The site on HypA, a hydrogenase maturation factor from Pseudomonadota, poses a mixed chemical problem. An exposed strand offers backbone hydrogen bonds, while the neighbouring helix sets charged and polar side chains beside a small hydrophobic patch. A binder has to cover the greasy surface without stranding the polar groups.

The target sequence: MHEATITSALVKTLLAEATRHGVTHVKRVTVKIGMLKAVEPQALSFCFNMFAEGTIAENAELVIEHLPPIARCRGCQVQFKVPKFKFRCPDCDDTNLEIIQGEELFIDSFEI

The starting minibinder, 65 residues long: PLFESEYRKNGVYLRLTYYPEEEDGRRRYRAVAEVIRGDLRFKVIFYSDDEAEIYRKADEFRARQ

In silico complex, binder last:
Amino acid sequence: MHEATITSALVKTLLAEATRHGVTHVKRVTVKIGMLKAVEPQALSFCFNMFAEGTIAENAELVIEHLPPIARCRGCQVQFKVPKFKFRCPDCDDTNLEIIQGEELFIDSFEI
Amino acid sequence: PLFESEYRKNGVYLRLTYYPEEEDGRRRYRAVAEVIRGDLRFKVIFYSDDEAEIYRKADEFRARQ
């Protein structure tokens, strides 16, 4: 399952980093997810609770913050938020774009 | 912020910031330890109702690094 694989890796990373820094209990984890990342938030939360059971992150709240897609026009170098998945430069109408935000998933912070 | 401090050891950059905040009309203190190691960047967050306690928690965290 896509969300289960992603969440397993995320929890493994969380536990490794928490342990590395002497943390013995985690109350809350904030994850940032790009809007272009094909992940269902409710499935991610369900899998997180399952994988956290019996660990220092058991019963921790998972907070998901979404990151809007941001592109840079390769033609004129302007950076802009991509409205409604319309991948076209607002200044020069070019479709040759570099995606600079919107495809990531990472742990932003955790509360102990 | 009430206090900021920086610490670098073993490839870890740690920046501790504490400041007062309000929750449900009550004052509390938050400490944020920003950890940077290579490409890895995240924050560890602590709360306390007591200013002296938040300093102690932050110092204990720093000492373990």

All structures and binding effects here are computed predictions, not laboratory measurements. The binder's fourth strand pairs with target residues Asp108 to Ile112, while its third strand and helix meet the target helix around His21. Each step alters the working design, the best so far. Swapped residues always belong to the binder, and their contact partners to the target.

## Step 1: I45T, Q65V

Ile45, on the fourth strand, lies against Ser109 and Glu111 and makes backbone hydrogen bonds with Phe110 and Ile112. The terminal Gln65 hydrogen-bonds to His21. Predicted binding moves sharply downward, and no reliable complex forms. Threonine favours strands but offers less nonpolar surface, and valine lacks glutamine's amide, so either could be responsible.

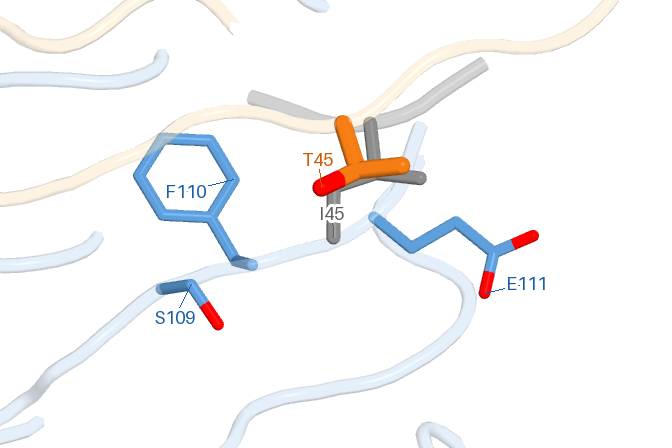
I45T beside target Ser109, Phe110 and Glu111, with the old side chain gray, the new one orange and target residues blue. Each close-up shows one of several predicted models, with close polar atoms joined by dashes; the description keeps to bonds found in a majority of the models.

## Step 2: K43G, Y47R

On the same strand, Lys43 forms a salt bridge with Asp108 and touches Ser109, while Tyr47 rests on Glu111. Modelled affinity is similar to the working design's, and neither swap is kept. Gly43 retains the backbone bonds to Asp108 and Phe110. Arg47 pairs with Glu111, albeit near the target's Arg28, so one salt bridge may compensate for another.

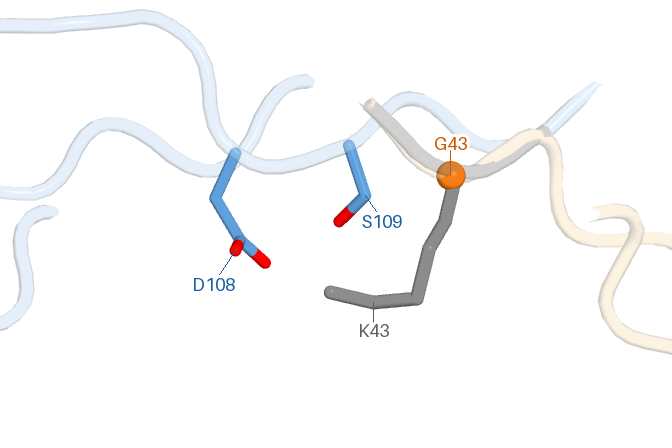
K43G beside target Asp108 and Ser109.

## Step 3: L40M, R41K, F61K

Early in the fourth strand, Leu40 contacts Glu17 and Arg41 grazes Ile107. Phe61, on the binder helix, leans on His21. It would seem that these swaps leave predicted affinity far lower. The binder has no dependable placement. A charge replacing the ring at 61 is the most drastic change and a plausible cause.

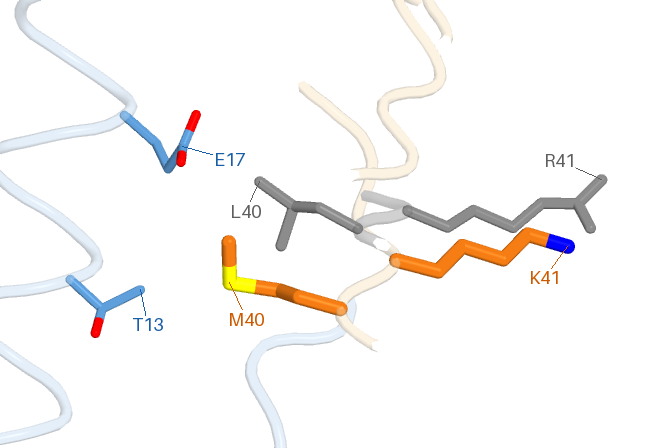
L40M and R41K near target Thr13 and Glu17.

## Step 4: R37D, Y47K, R64A

Arg37, on the third strand, forms a salt bridge with Glu17, lies against Arg20 and hydrogen-bonds to His21. Tyr47 touches Glu111, and the helical Arg64 bonds to Gly22's backbone. Set against the working design, the variant is inferior in computed binding. Asp37 pairs with Arg20 and still bonds to His21, but sits near Glu17. Lys47 touches Glu111 close to Arg28, and Ala64 loses contact. Repulsion and the missing bond may both contribute.

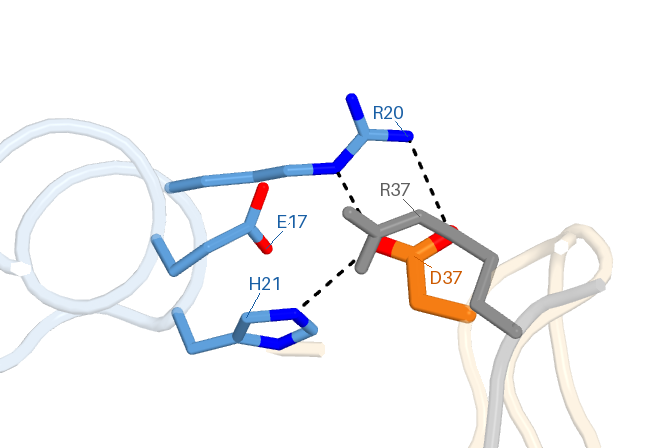
R37D among target Glu17, Arg20 and His21.

## Step 5: R37M, F42L, Q65R

Phe42 reaches from the fourth strand to Glu17, His21 and Phe110, spanning the target's helix and strand. Arg37 pairs with Glu17 and, like Gln65, bonds to His21. This variant is predicted to be a much weaker binder. No convincing complex emerges, perhaps because three partners of His21 change together.

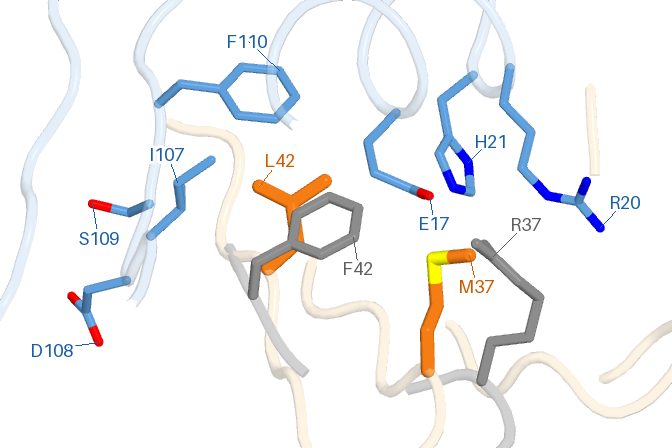
F42L and R37M, overlaid on the earlier pose, near target Glu17, Arg20, His21 and Phe110.

## Step 6: E4Q, F46M

Glu4, on the first strand, makes no lasting target contact, while Phe46, on the fourth, rests on Ile112. The direction of predicted binding is upward, and this becomes the working design. Met46 still meets Ile112, Gln4 stays clear, and binder Lys57 now approaches the like-charged target Lys27. Flexible methionine may fit better, but the contacts do not explain the gain.

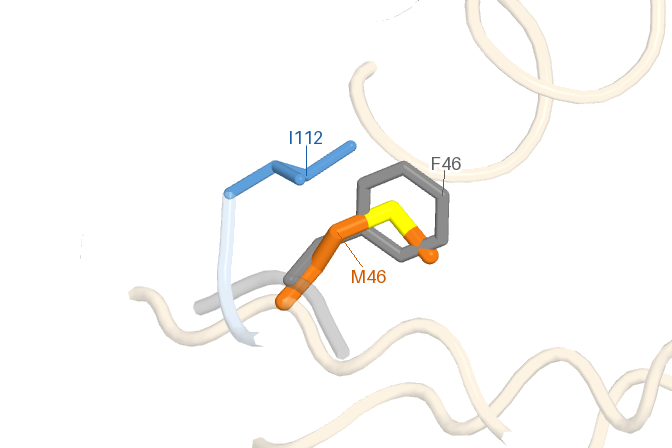
F46M beside target Ile112.

## Step 7: R37G, F61V

Arg37 engages Glu17, Arg20 and His21, and Phe61 also touches that histidine. Against the working design, expected affinity is much lower, with no trustworthy docking. Glycine removes the salt bridge and tends to destabilize strands, which may matter more than the smaller side chain at 61.

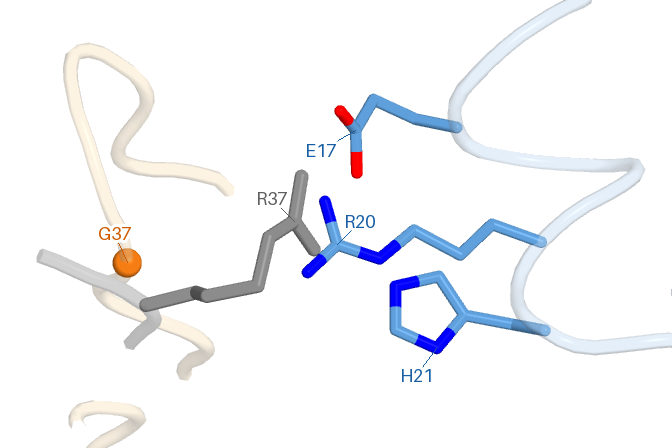
R37G facing target Glu17, Arg20 and His21.

## Step 8: F42H, K43G, F61M

Phe42 contacts Glu17, His21 and Phe110, Lys43 pairs with Asp108, and Phe61 abuts His21. These swaps appear to leave modelled affinity far lower. The binding geometry is unresolved. K43G was tolerated alongside Y47R, so suspicion leans toward the more polar ring at 42, possibly together with Met61.

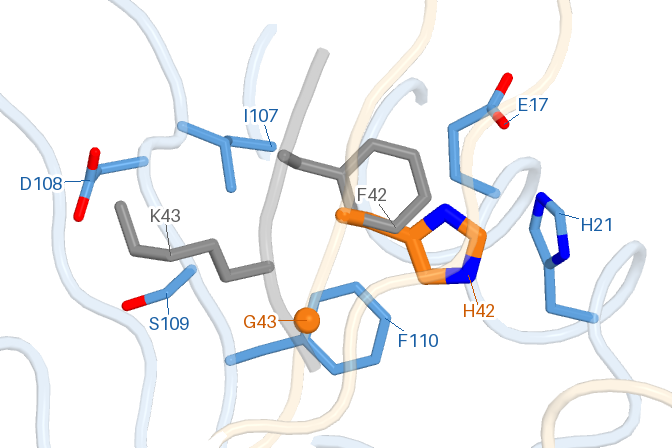
F42H and K43G, overlaid on the earlier pose, near target Glu17, His21, Asp108 and Phe110.

## Step 9: F42V, Y47S, F61V

Three rings are replaced: Phe42 and Phe61, which flank His21, and Tyr47, which lies on Glu111. Compared with the working design, predicted binding is about the same, and the swaps are dropped. Val42 still reaches Glu17 and Phe110, Val61 keeps His21, and Ser47 only brushes Glu111. Binder Val44 and Arg64 close in on His21, perhaps offsetting lost hydrogen bonds to His21 and Gly22. Small hydrophobic side chains can apparently serve at 42 and 61.

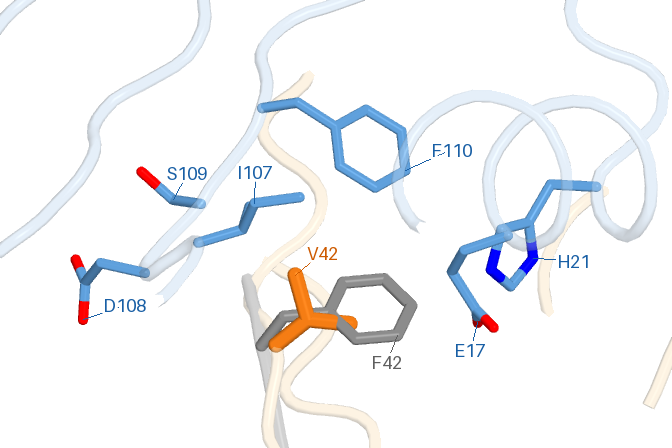
F42V among target Glu17, His21 and Phe110.

## Step 10: Y13F, R27P

Tyr13 and Arg27, on the second and third strands, have no stable target partners. The variant is predicted to be about as effective a binder, and is not retained. Neither new residue engages the target, which probably accounts for the indifference.

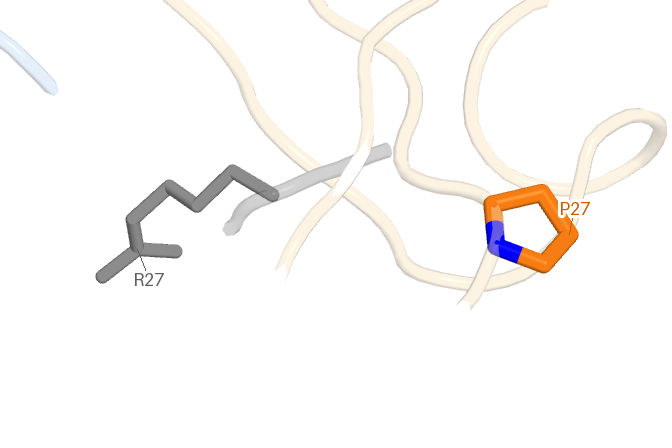
R27P, with the old binder overlaid on the new pose and no target residue nearby.

## Step 11: L40I, I45T, M46F

Leu40 touches Glu17, Ile45 lies along Ser109 and Glu111, and Met46 meets Ile112. Computed binding heads steeply downward, leaving no credible complex. Both variants carrying I45T have fared badly, which suggests that threonine suits this paired strand poorly, although it is never tested alone.

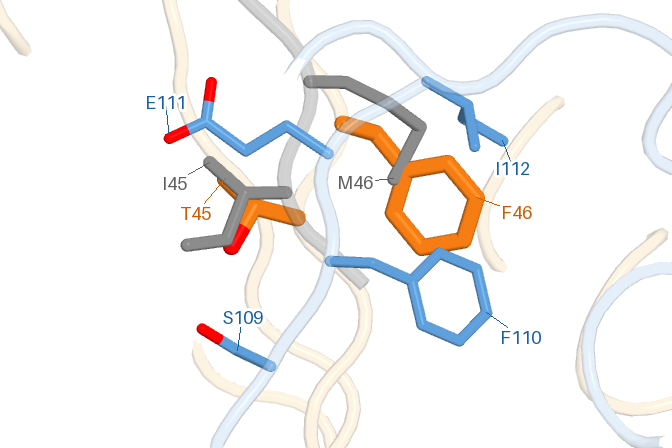
I45T and M46F along target Ser109 to Ile112.

## Step 12: R41V, F42D

Arg41 skims Ile107, and Phe42 nestles among Glu17, His21 and Phe110. Predicted affinity is far lower than the working design's, and the binder finds no settled position. A carboxylate at 42 would probably be costly to bury against Phe110 and be repelled by Glu17.

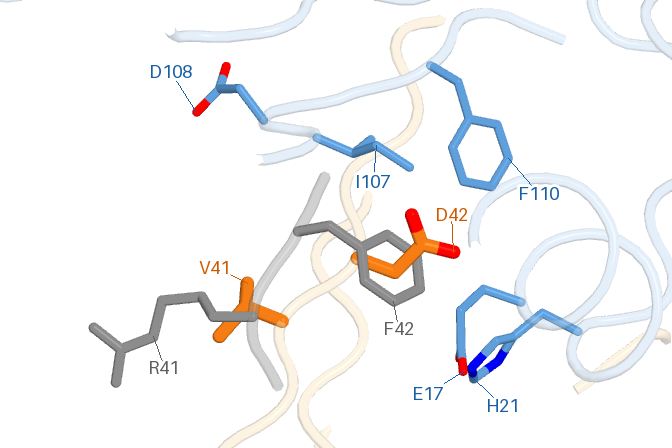
F42D and R41V, overlaid on the earlier pose, near target Glu17, His21, Ile107 and Phe110.

## Step 13: R27Y, K43Y, F61D

Arg27 lies outside the interface, Lys43 pairs with Asp108, and Phe61 covers His21. It would seem that these swaps leave expected affinity much lower. With no reliable structure, the cause is uncertain, but losing a salt bridge while placing a charge at 61 could explain it.

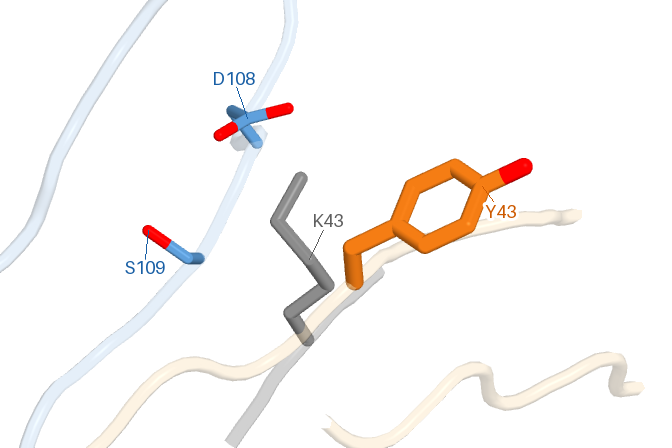
K43Y, overlaid on the earlier pose, beside target Asp108 and Ser109.

## Step 14: R37D, K43R, F61Q

Arg37 and Lys43 form salt bridges with Glu17 and Asp108 respectively, and Phe61 contacts His21. Beside the working design, modelled binding proves greatly inferior, with no well-defined complex. K43R preserves charge, so the reversal at 37 and the polar residue at 61 are likelier causes.

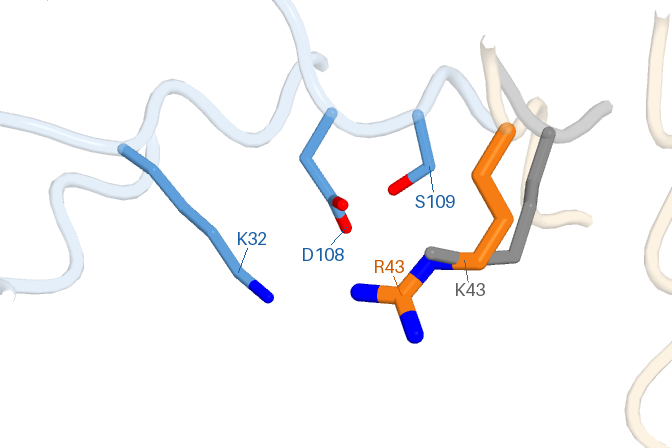
K43R near target Lys32, Asp108 and Ser109.

## Step 15: P20A, F42Y, Y55F

Pro20, on the second strand, and Tyr55, on the helix, make no steady contact, while Phe42 sits against Glu17, His21 and Phe110. The variant is predicted to be a stronger binder and becomes the working design. Tyr42 stays against Phe110 and adds hydrogen bonds to Glu17 and His21, although binder Arg37 and Gln65 each give up a bond to His21. The hydroxyl plausibly satisfies the site's polar rim, but the other swaps may help through the fold.

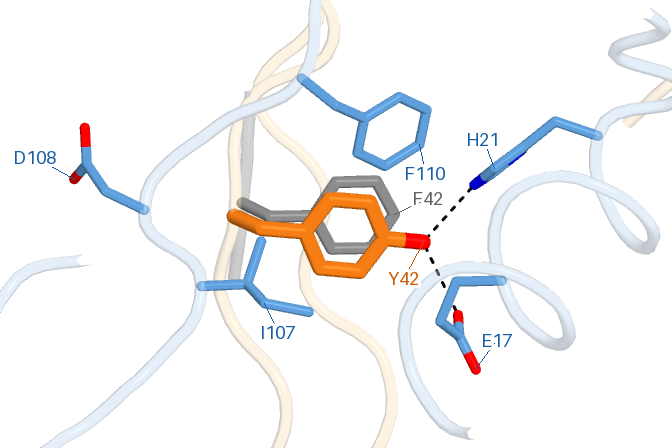
F42Y among target Glu17, His21 and Phe110.

## Step 16: F3A, A31L, D49P

Phe3 on the first strand, Ala31 on the third and Asp49 in a loop all lack lasting target contacts. Predicted binding moves upward, and all three swaps are kept. The new residues also stay off the target, while binder Ile45 and Gln65 lose some packing. The contacts do not explain the gain, though a better-filled core or stiffer loop might.

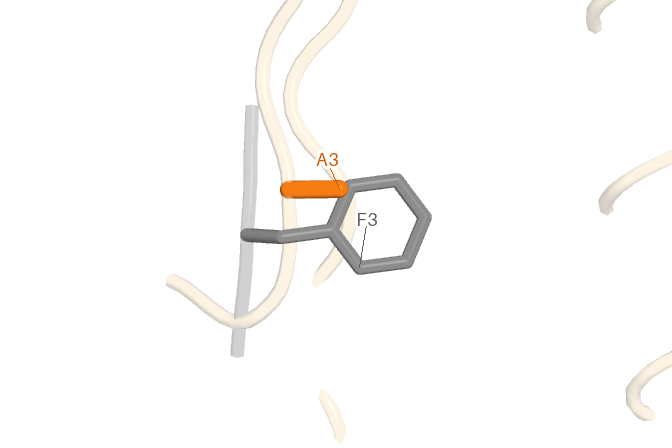
F3A, with no target residue close enough to show.

## What the predictions favour

The best design comes from step 16 and carries F3A, E4Q, P20A, A31L, F42Y, F46M, D49P and Y55F. Its interface is confidently modelled, and its predicted binding is far better than the starting design's.

Its sequence: PLAQSEYRKNGVYLRLTYYAEEEDGRRRYRLVAEVIRGDLRYKVIMYSPDEAEIFRKADEFRARQ

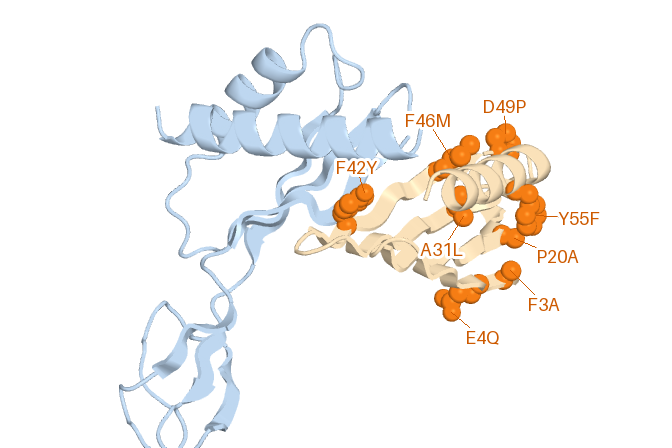
The final complex, with the target pale blue, the binder pale orange and side chains changed from the start as orange spheres.

The predictions favour a binder strand that pairs through the backbone of positions 43 and 45 with target Asp108, Phe110 and Ile112. Isoleucine is the safer choice at 45, with nonpolar Val44 and Met46 covering target Ile112. The side chains at 43 and 47 appear more negotiable.

Toward the target helix, they favour tyrosine at binder position 42, with its ring on target Phe110 and its hydroxyl bonding to Glu17 and His21. Arginine at 37 complements target Glu17, leucine at 40 lies beside it, and a nonpolar residue at 61 and glutamine at 65 attend target His21.

They disfavour threonine at 45, aspartate at 42, loss of the arginine at 37, and charged or polar residues at 61. Each preference remains an inference, since every swap came with others.